# Designing a minibinder for Thermocladium 7-cyano-7-deazaguanine reductase

The target reductase, possibly a single domain of it: MTSPPKLLCIKARLTDRITINTKMIAICPVTKTLDNYSITIEYKPSCDERDGCTYIELKSLREYLDSFRDRAIYHEDLINELLKDIQDSCDPEELRIVLNSEYMGIRYTVELTA

The starting binder, 68 residues long: HKKKEKKEKKEKNRRRPLTQEIKFELPGGRRLTVTIEGEALDDPEDLELVRRFSRFIRRIVRRFRKRN

Here is the predicted structure of the unmutated complex.
């Protein structure tokens, strides 16, 4: 199996609040079928007045999220891993992750904030 | 086996809501919120949906509740 891609950060001077809406796929541990997620990642970057702010690098984020496509993982474990990996890599001041999925017209939402 | 009947969900007074929200305080100042939104009708396939949804909620509650 390949190495997991690393989530990277960049220094920039952008807005002080970022919202990313995207999608990812993983495997349901119970049914072994695909879970399709819509994801919102919202954060306040950590900033240094001299060096600018630290932001999630979007190409690495795409590759990182895509690496979950073969993993069997529960919603709650997935969101905890996403939050931890973002904190370890980019250490935002505020972080909110929302995972949405639907099954037969019913929406399931898991939200984690730090 | 999917249900493909052209069943209109227009009987507003007979819908059963599946809406539920549960919140947890986690170590390290994290907050977890789980929300399920939807409605079900009284047919057998919708009852299985209700059971799957209930199992999902019970699993999360058991995992994140403090044990005594």
């Amino acid at each position: 199996m390949t190495s997991p891609p690393k989530l990277l950060c960049i220094k920039a001077r952008l807005t002080d609040r970022i919202t990313i809406n995207t999608k990812m796929i993983a495997i349901c541990p119970v049914t072994k079928t695909l879970d399709n997620y819509s994801i919102t990642i919202e954060y306040k970057p950590s900033c240094d007045e001299r060096d600018g702010c630290t932001y999630i690098e979007l190409k690495s984020l795409r590759e990182y999220l895509d690496s979950f496509r073969d993993r069997a993982i529960y919603h709650e474990d997935l969101i905890n891993e996403l939050l931890k990996d973002i904190q370890d890599s980019c250490d935002p001041e505020e972080l909110r992750i929302v995972l949405n999925s639907e099954y037969m017209g019913i929406r399931y939402t898991v939200e984690l904030t730090a | 086996h999917k249900k493909k009947e052209k069943k209109e969900k227009k009987e507003k007074n007979r819908r059963r809501p599946l809406t539920q929200e549960i919140k947890f305080e986690l170590p390290g100042g994290r907050r977890l919120t789980v929300t399920i939104e939807g409605e079900a009708l009284d047919d057998p396939e919708d009852l299985e949906l209700v059971r799957r949804f209930s199992r999902f909620i019970r699993r999360i509650v058991r995992r994140f509740r403090k044990r005594n």

The site centres on a target strand running from Ile106 to Ala114, flanked by Tyr103, Met104 and Gly105 and by a helix bearing Glu76, Asp77 and Asn80. The binder's second strand pairs with that strand through backbone hydrogen bonds, while its second helix lies across the neighbouring side chains.

All structures and binding outcomes here are computed, and none has been tested by experiment. Each step makes one mutation in the binder and compares the result with the working design, the best so far.

## The paired strand and neighbouring helix

Step 1. What happens when L49F puts an aromatic ring on the helix?

Prediction: The variant ranks lower. Binder Leu49 rests against target Tyr103, Met104 and Ile106. Phenylalanine keeps the hydrophobic character, but the complex can no longer be modelled reliably, so the contacts offer no explanation.

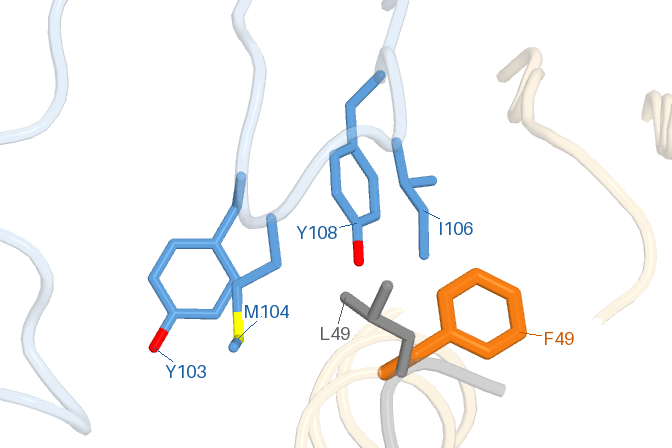
L49F beside target Tyr103, Met104, Ile106 and Tyr108, with the old side chain gray, the new one orange and the target's residues blue. Only one of the repeated predictions is pictured each time, with dashes for its possible hydrogen bonds; some don't hold up in repeat predictions, and the text doesn't count them.

Step 2. How does I36E, an acid on the strand, fare?

Prediction: It scores far below the working design. Binder Ile36 lies against target Tyr108, and the variant finds no dependable placement. Burying a charge against this nonpolar surface is probably costly.

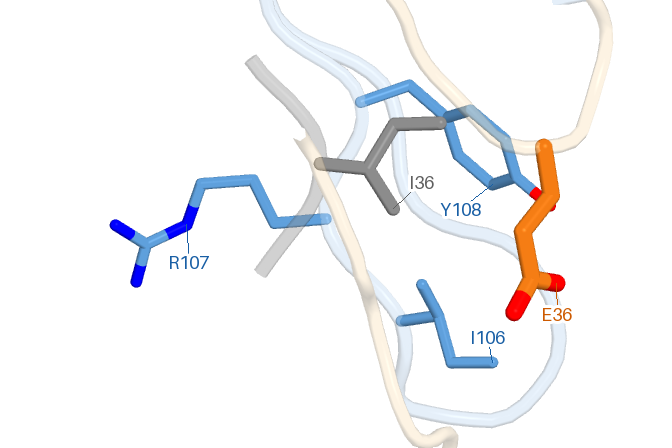
I36E, laid onto the earlier design's pose, near target Ile106, Arg107 and Tyr108.

Step 3. What does exchanging isomers with L32I do?

Prediction: A large loss is predicted. Binder Leu32 meets target Leu112, whereas with isoleucine the docking becomes uncertain. Size is unchanged, so branching closer to the backbone may be what spoils the fit.

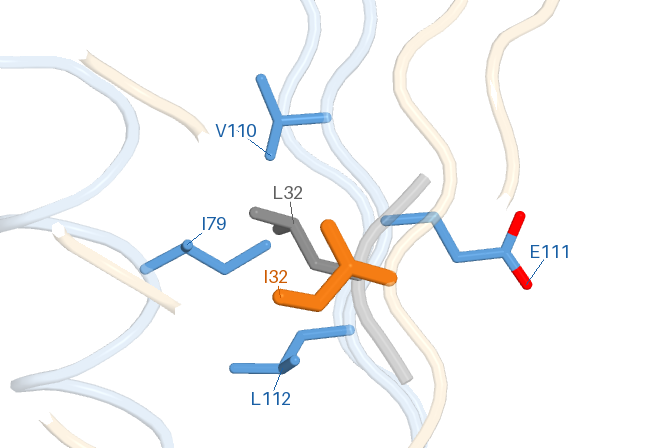
L32I near target Ile79, Val110, Glu111 and Leu112.

Step 4. What follows from R30M at the start of the strand?

Prediction: It is expected to reduce affinity. Binder Arg30 hydrogen-bonds to target Asn80. Methionine is also long and flexible but cannot donate that bond, which may explain why no convincing complex emerges.

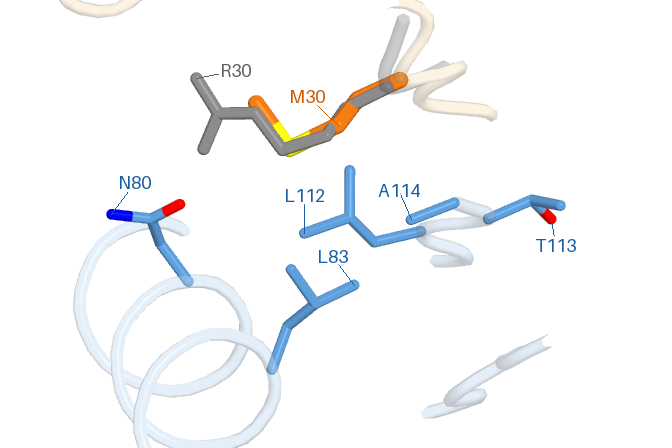
R30M among target Asn80, Leu83, Leu112, Thr113 and Ala114.

Step 5. And R31Y, one residue along?

Prediction: This ranks far worse. Binder Arg31 pairs with target Thr113 through the backbone, a bond tyrosine could make too. Yet the variant's position on the target is unresolved, for reasons that contact does not reveal.

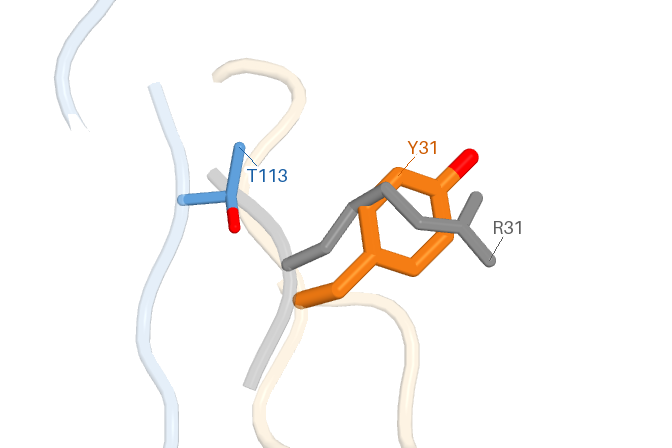
R31Y opposite target Thr113.

## The helix and the loop before it

Step 6. What comes of enlarging a helix residue with V50F?

Prediction: It scores far above the starting binder and becomes the working design. Binder Val50 has no consistent contact with the target, but Phe50 reaches target Ile106, plausibly covering exposed hydrophobic surface.

The surroundings adjust too. Binder Val34 gains target Tyr108, and binder Phe53 gains target Tyr103. Binder Phe56 trades target His75 and Tyr108 for Val30, while binder Arg59 leaves target Tyr74. The benefit may therefore include a reseating of the helix.

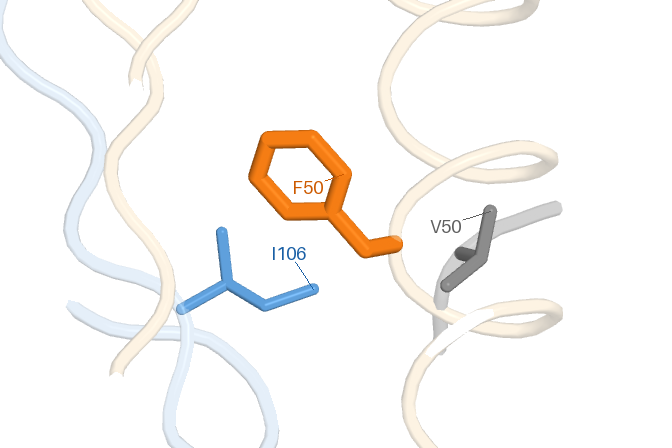
V50F beside target Ile106.

Step 7. How does the helix respond to F53E?

Prediction: Affinity is expected to fall sharply. Binder Phe53 spans target Tyr103, Ile106 and Tyr108, while glutamate holds none of them. The binder's Arg30, Val34 and Phe56 also lose the target's Leu83, Tyr108 and Val30, respectively. Binder Ile60 gains target Glu76, and binder Arg63 forms salt bridges with Glu76 and Asp77, but these apparently cannot replace a ring at the centre of the hydrophobic patch.

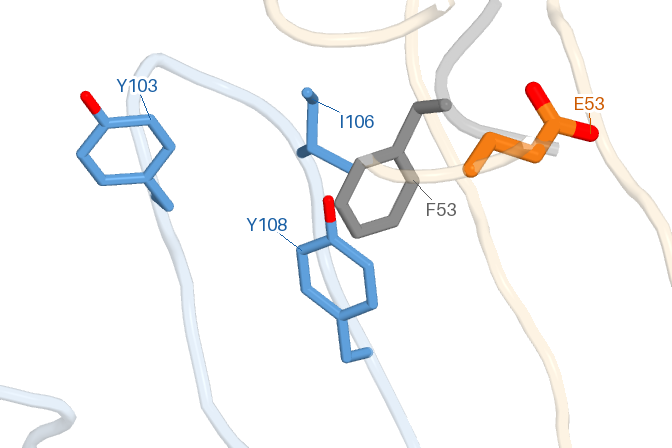
F53E facing target Tyr103, Ile106 and Tyr108.

Step 8. What does shortening a loop acid with E39D do?

Prediction: The variant ranks far lower. Binder Glu39 only grazes target Gly105, yet aspartate leaves the binding mode uncertain. So faint a contact does not account for the drop.

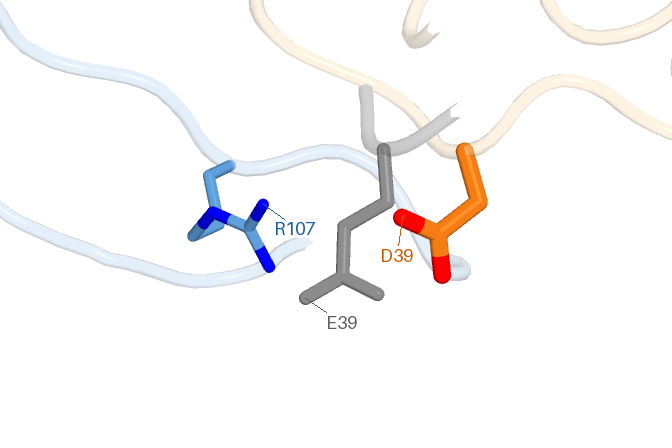
E39D near target Arg107.

Step 9. What about D43T, further along the loop?

Prediction: It scores far below the working design. Neither aspartate nor threonine steadily touches the target, so the effect is presumably indirect, perhaps through loop shape. The binder's Arg30, Val34 and Phe56 lose the same contacts as in step 7. Meanwhile, binder Arg59 gains target Tyr74 and a salt bridge to Glu76, which binder Ile60 now touches as well.

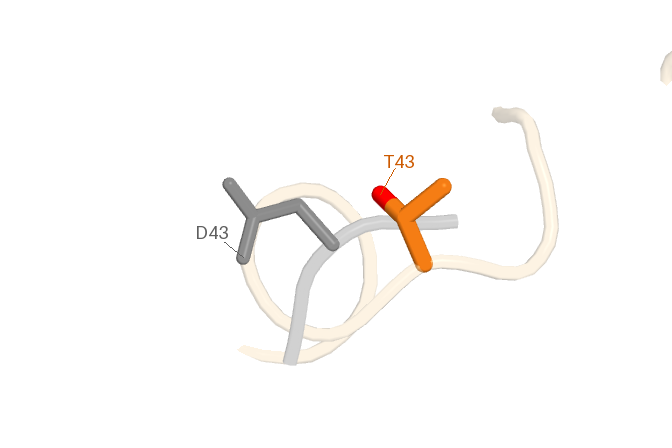
D43T, with the old binder laid onto the new pose and no target residue close enough to draw.

## Where the strand meets the loop

Step 10. What does adding a methyl group with G38A do?

Prediction: It is expected to enhance affinity, and it joins V50F in the working design. Binder Gly38 brushes target Gly105, and alanine extends that light contact to Ile106. The methyl may fill a small gap, and alanine's more restricted backbone may steady the end of the strand.

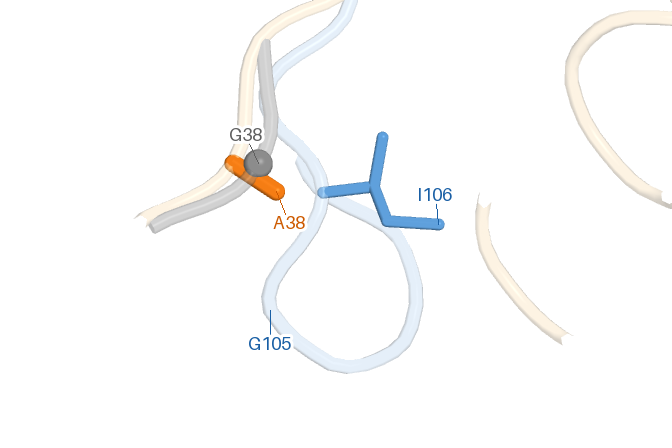
G38A beside target Gly105 and Ile106.

Step 11. How does E39D fare with Ala38 next door?

Prediction: It ranks about level and is not kept. Binder Glu39 now has no lasting target contact, while Asp39 forms a salt bridge with target Arg107. A likely exposed ion pair can add little, since water competes for both charges. The contrast with step 8 shows that a neighbour can change a mutation's predicted effect.

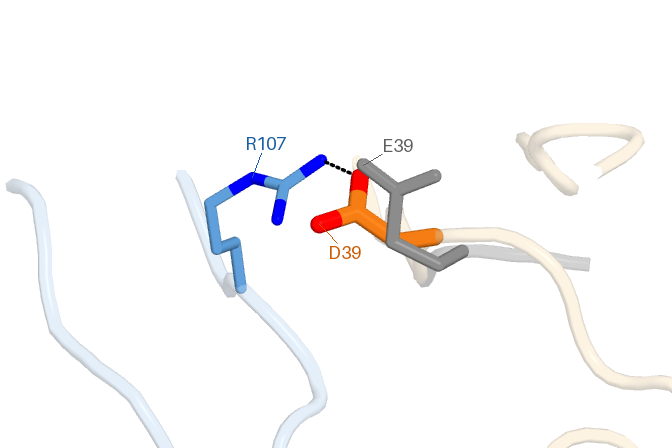
E39D, in the design carrying Ala38, near target Arg107.

## Side chains of the strand and helix

Step 12. What happens when V34L lengthens a strand residue?

Prediction: It brings a large predicted loss. Binder Val34 nestles against target Tyr108 and Val110, and leucine yields no trustworthy arrangement. The space may be too tight, and leucine also favors strands less than valine does.

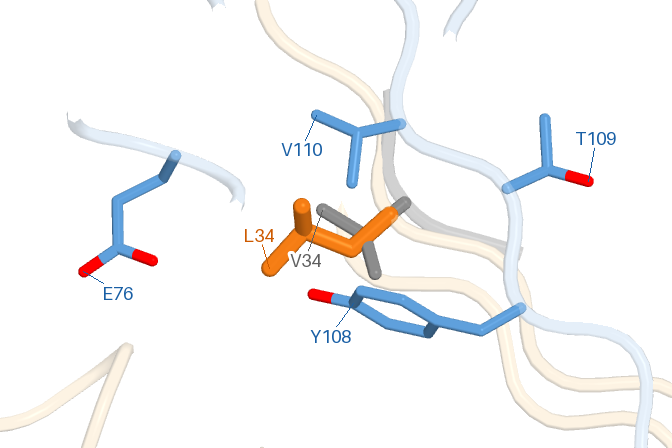
V34L among target Glu76, Tyr108, Thr109 and Val110.

Step 13. What does V61Y do near the helix's far end?

Prediction: It ranks far worse. Binder Tyr61 retains valine's contact with target Glu76, and binder Ile60 now touches Glu76 too. These contacts do not explain the loss, though crowding by the ring is possible.

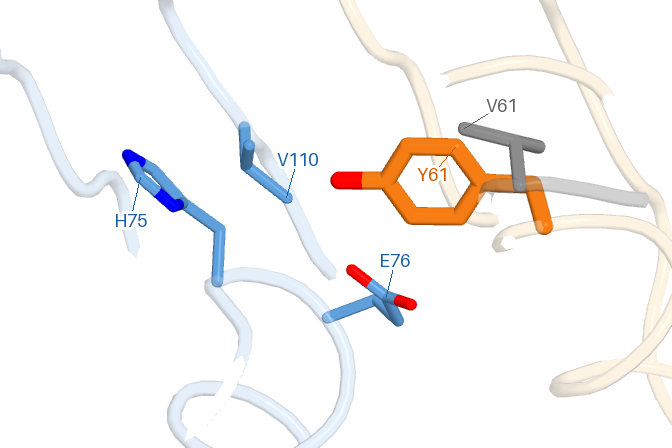
V61Y near target His75, Glu76 and Val110.

Step 14. How does T35I, replacing a hydroxyl with hydrocarbon, compare?

Prediction: The ranking is essentially unchanged, and Thr35 stays. Both binder residues hydrogen-bond to target Thr109 through the backbone. Both also branch near the backbone and suit a strand, which may make them interchangeable here.

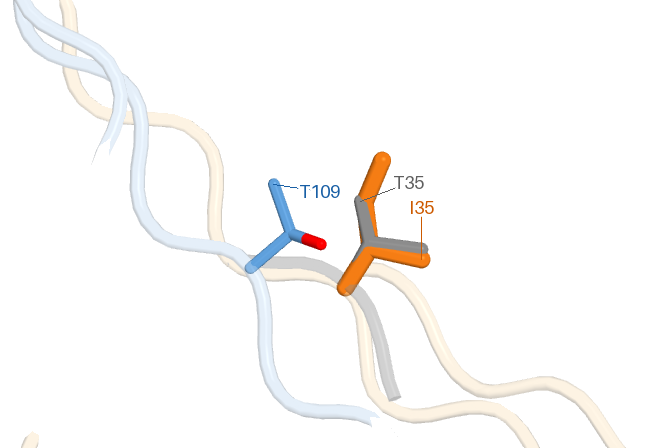
T35I opposite target Thr109.

Step 15. What results from moving a branch with I36L?

Prediction: This is a predicted gain, and the working design adopts it. Binder Leu36 keeps isoleucine's contact with target Tyr108 and adds Ile106. Together with step 2, this suggests that the position needs a nonpolar side chain and that leucine's shape covers the patch better.

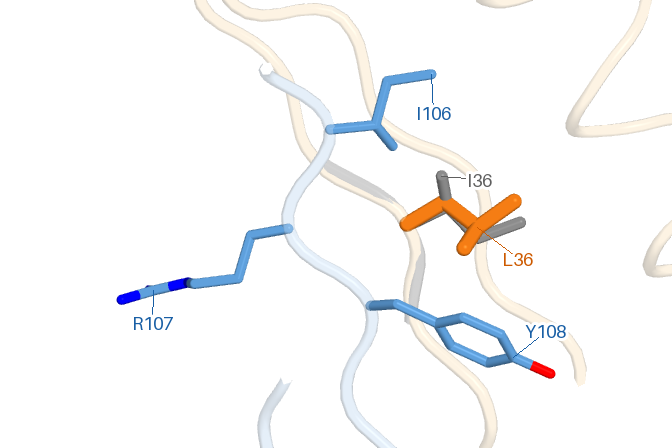
I36L beside target Ile106, Arg107 and Tyr108.

Step 16. How does L49F fare alongside Phe50, Ala38 and Leu36?

Prediction: It scores about the same, so Leu49 remains. Binder Leu49 now touches only target Met104, whereas phenylalanine also reaches Tyr103 and Ile106. Wider contact need not mean a better interface. The ring that ranked lower in step 1 is tolerated here, though no single intervening mutation can be credited.

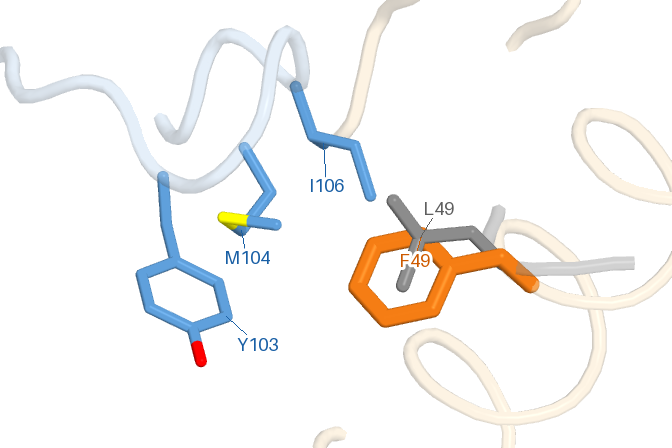
L49F, in the design carrying Phe50, Ala38 and Leu36, beside target Tyr103, Met104 and Ile106.

## The interface as a whole

The best design combines V50F, G38A and I36L. It ranks far above the start, and its interface is predicted with confidence.

Its sequence: HKKKEKKEKKEKNRRRPLTQEIKFELPGGRRLTVTLEAEALDDPEDLELFRRFSRFIRRIVRRFRKRN

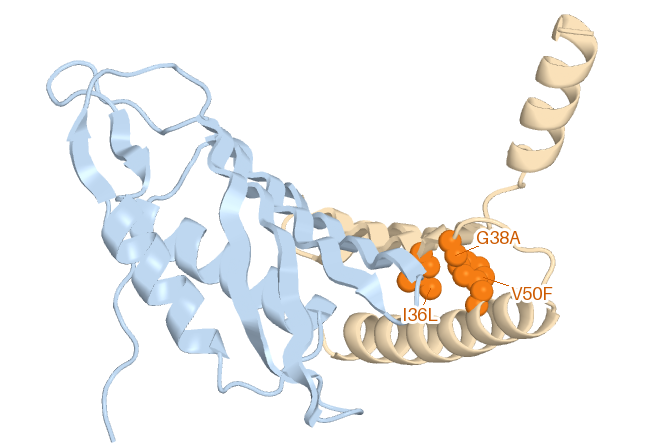
The whole final complex, with the target pale blue, the binder pale orange and the side chains that differ from the start as orange spheres.

The predictions favor a binder strand whose residues 31, 33, 35 and 37 pair with the backbone of target Thr113, Glu111, Thr109 and Arg107. Between them, nonpolar shape matters: leucine at 32, compact valine at 34 and leucine at 36.

They also favor covering the target's hydrophobic patch of Tyr103, Ile106 and Tyr108. Binder Phe53 spans it, while Phe50, Leu36 and the small Ala38 converge on Ile106. At the polar edges, binder Arg30 hydrogen-bonds to target Asn80. Binder Glu37 and Arg67 form salt bridges with target Arg107 and Asp77, respectively, although neither was varied.

The predictions argue against acids at binder positions 36 and 53, extra bulk at 34 and 61, isoleucine at 32 and methionine at 30. They also favor keeping Arg31 and Asp43, even though neither side chain has an evident partner on the target.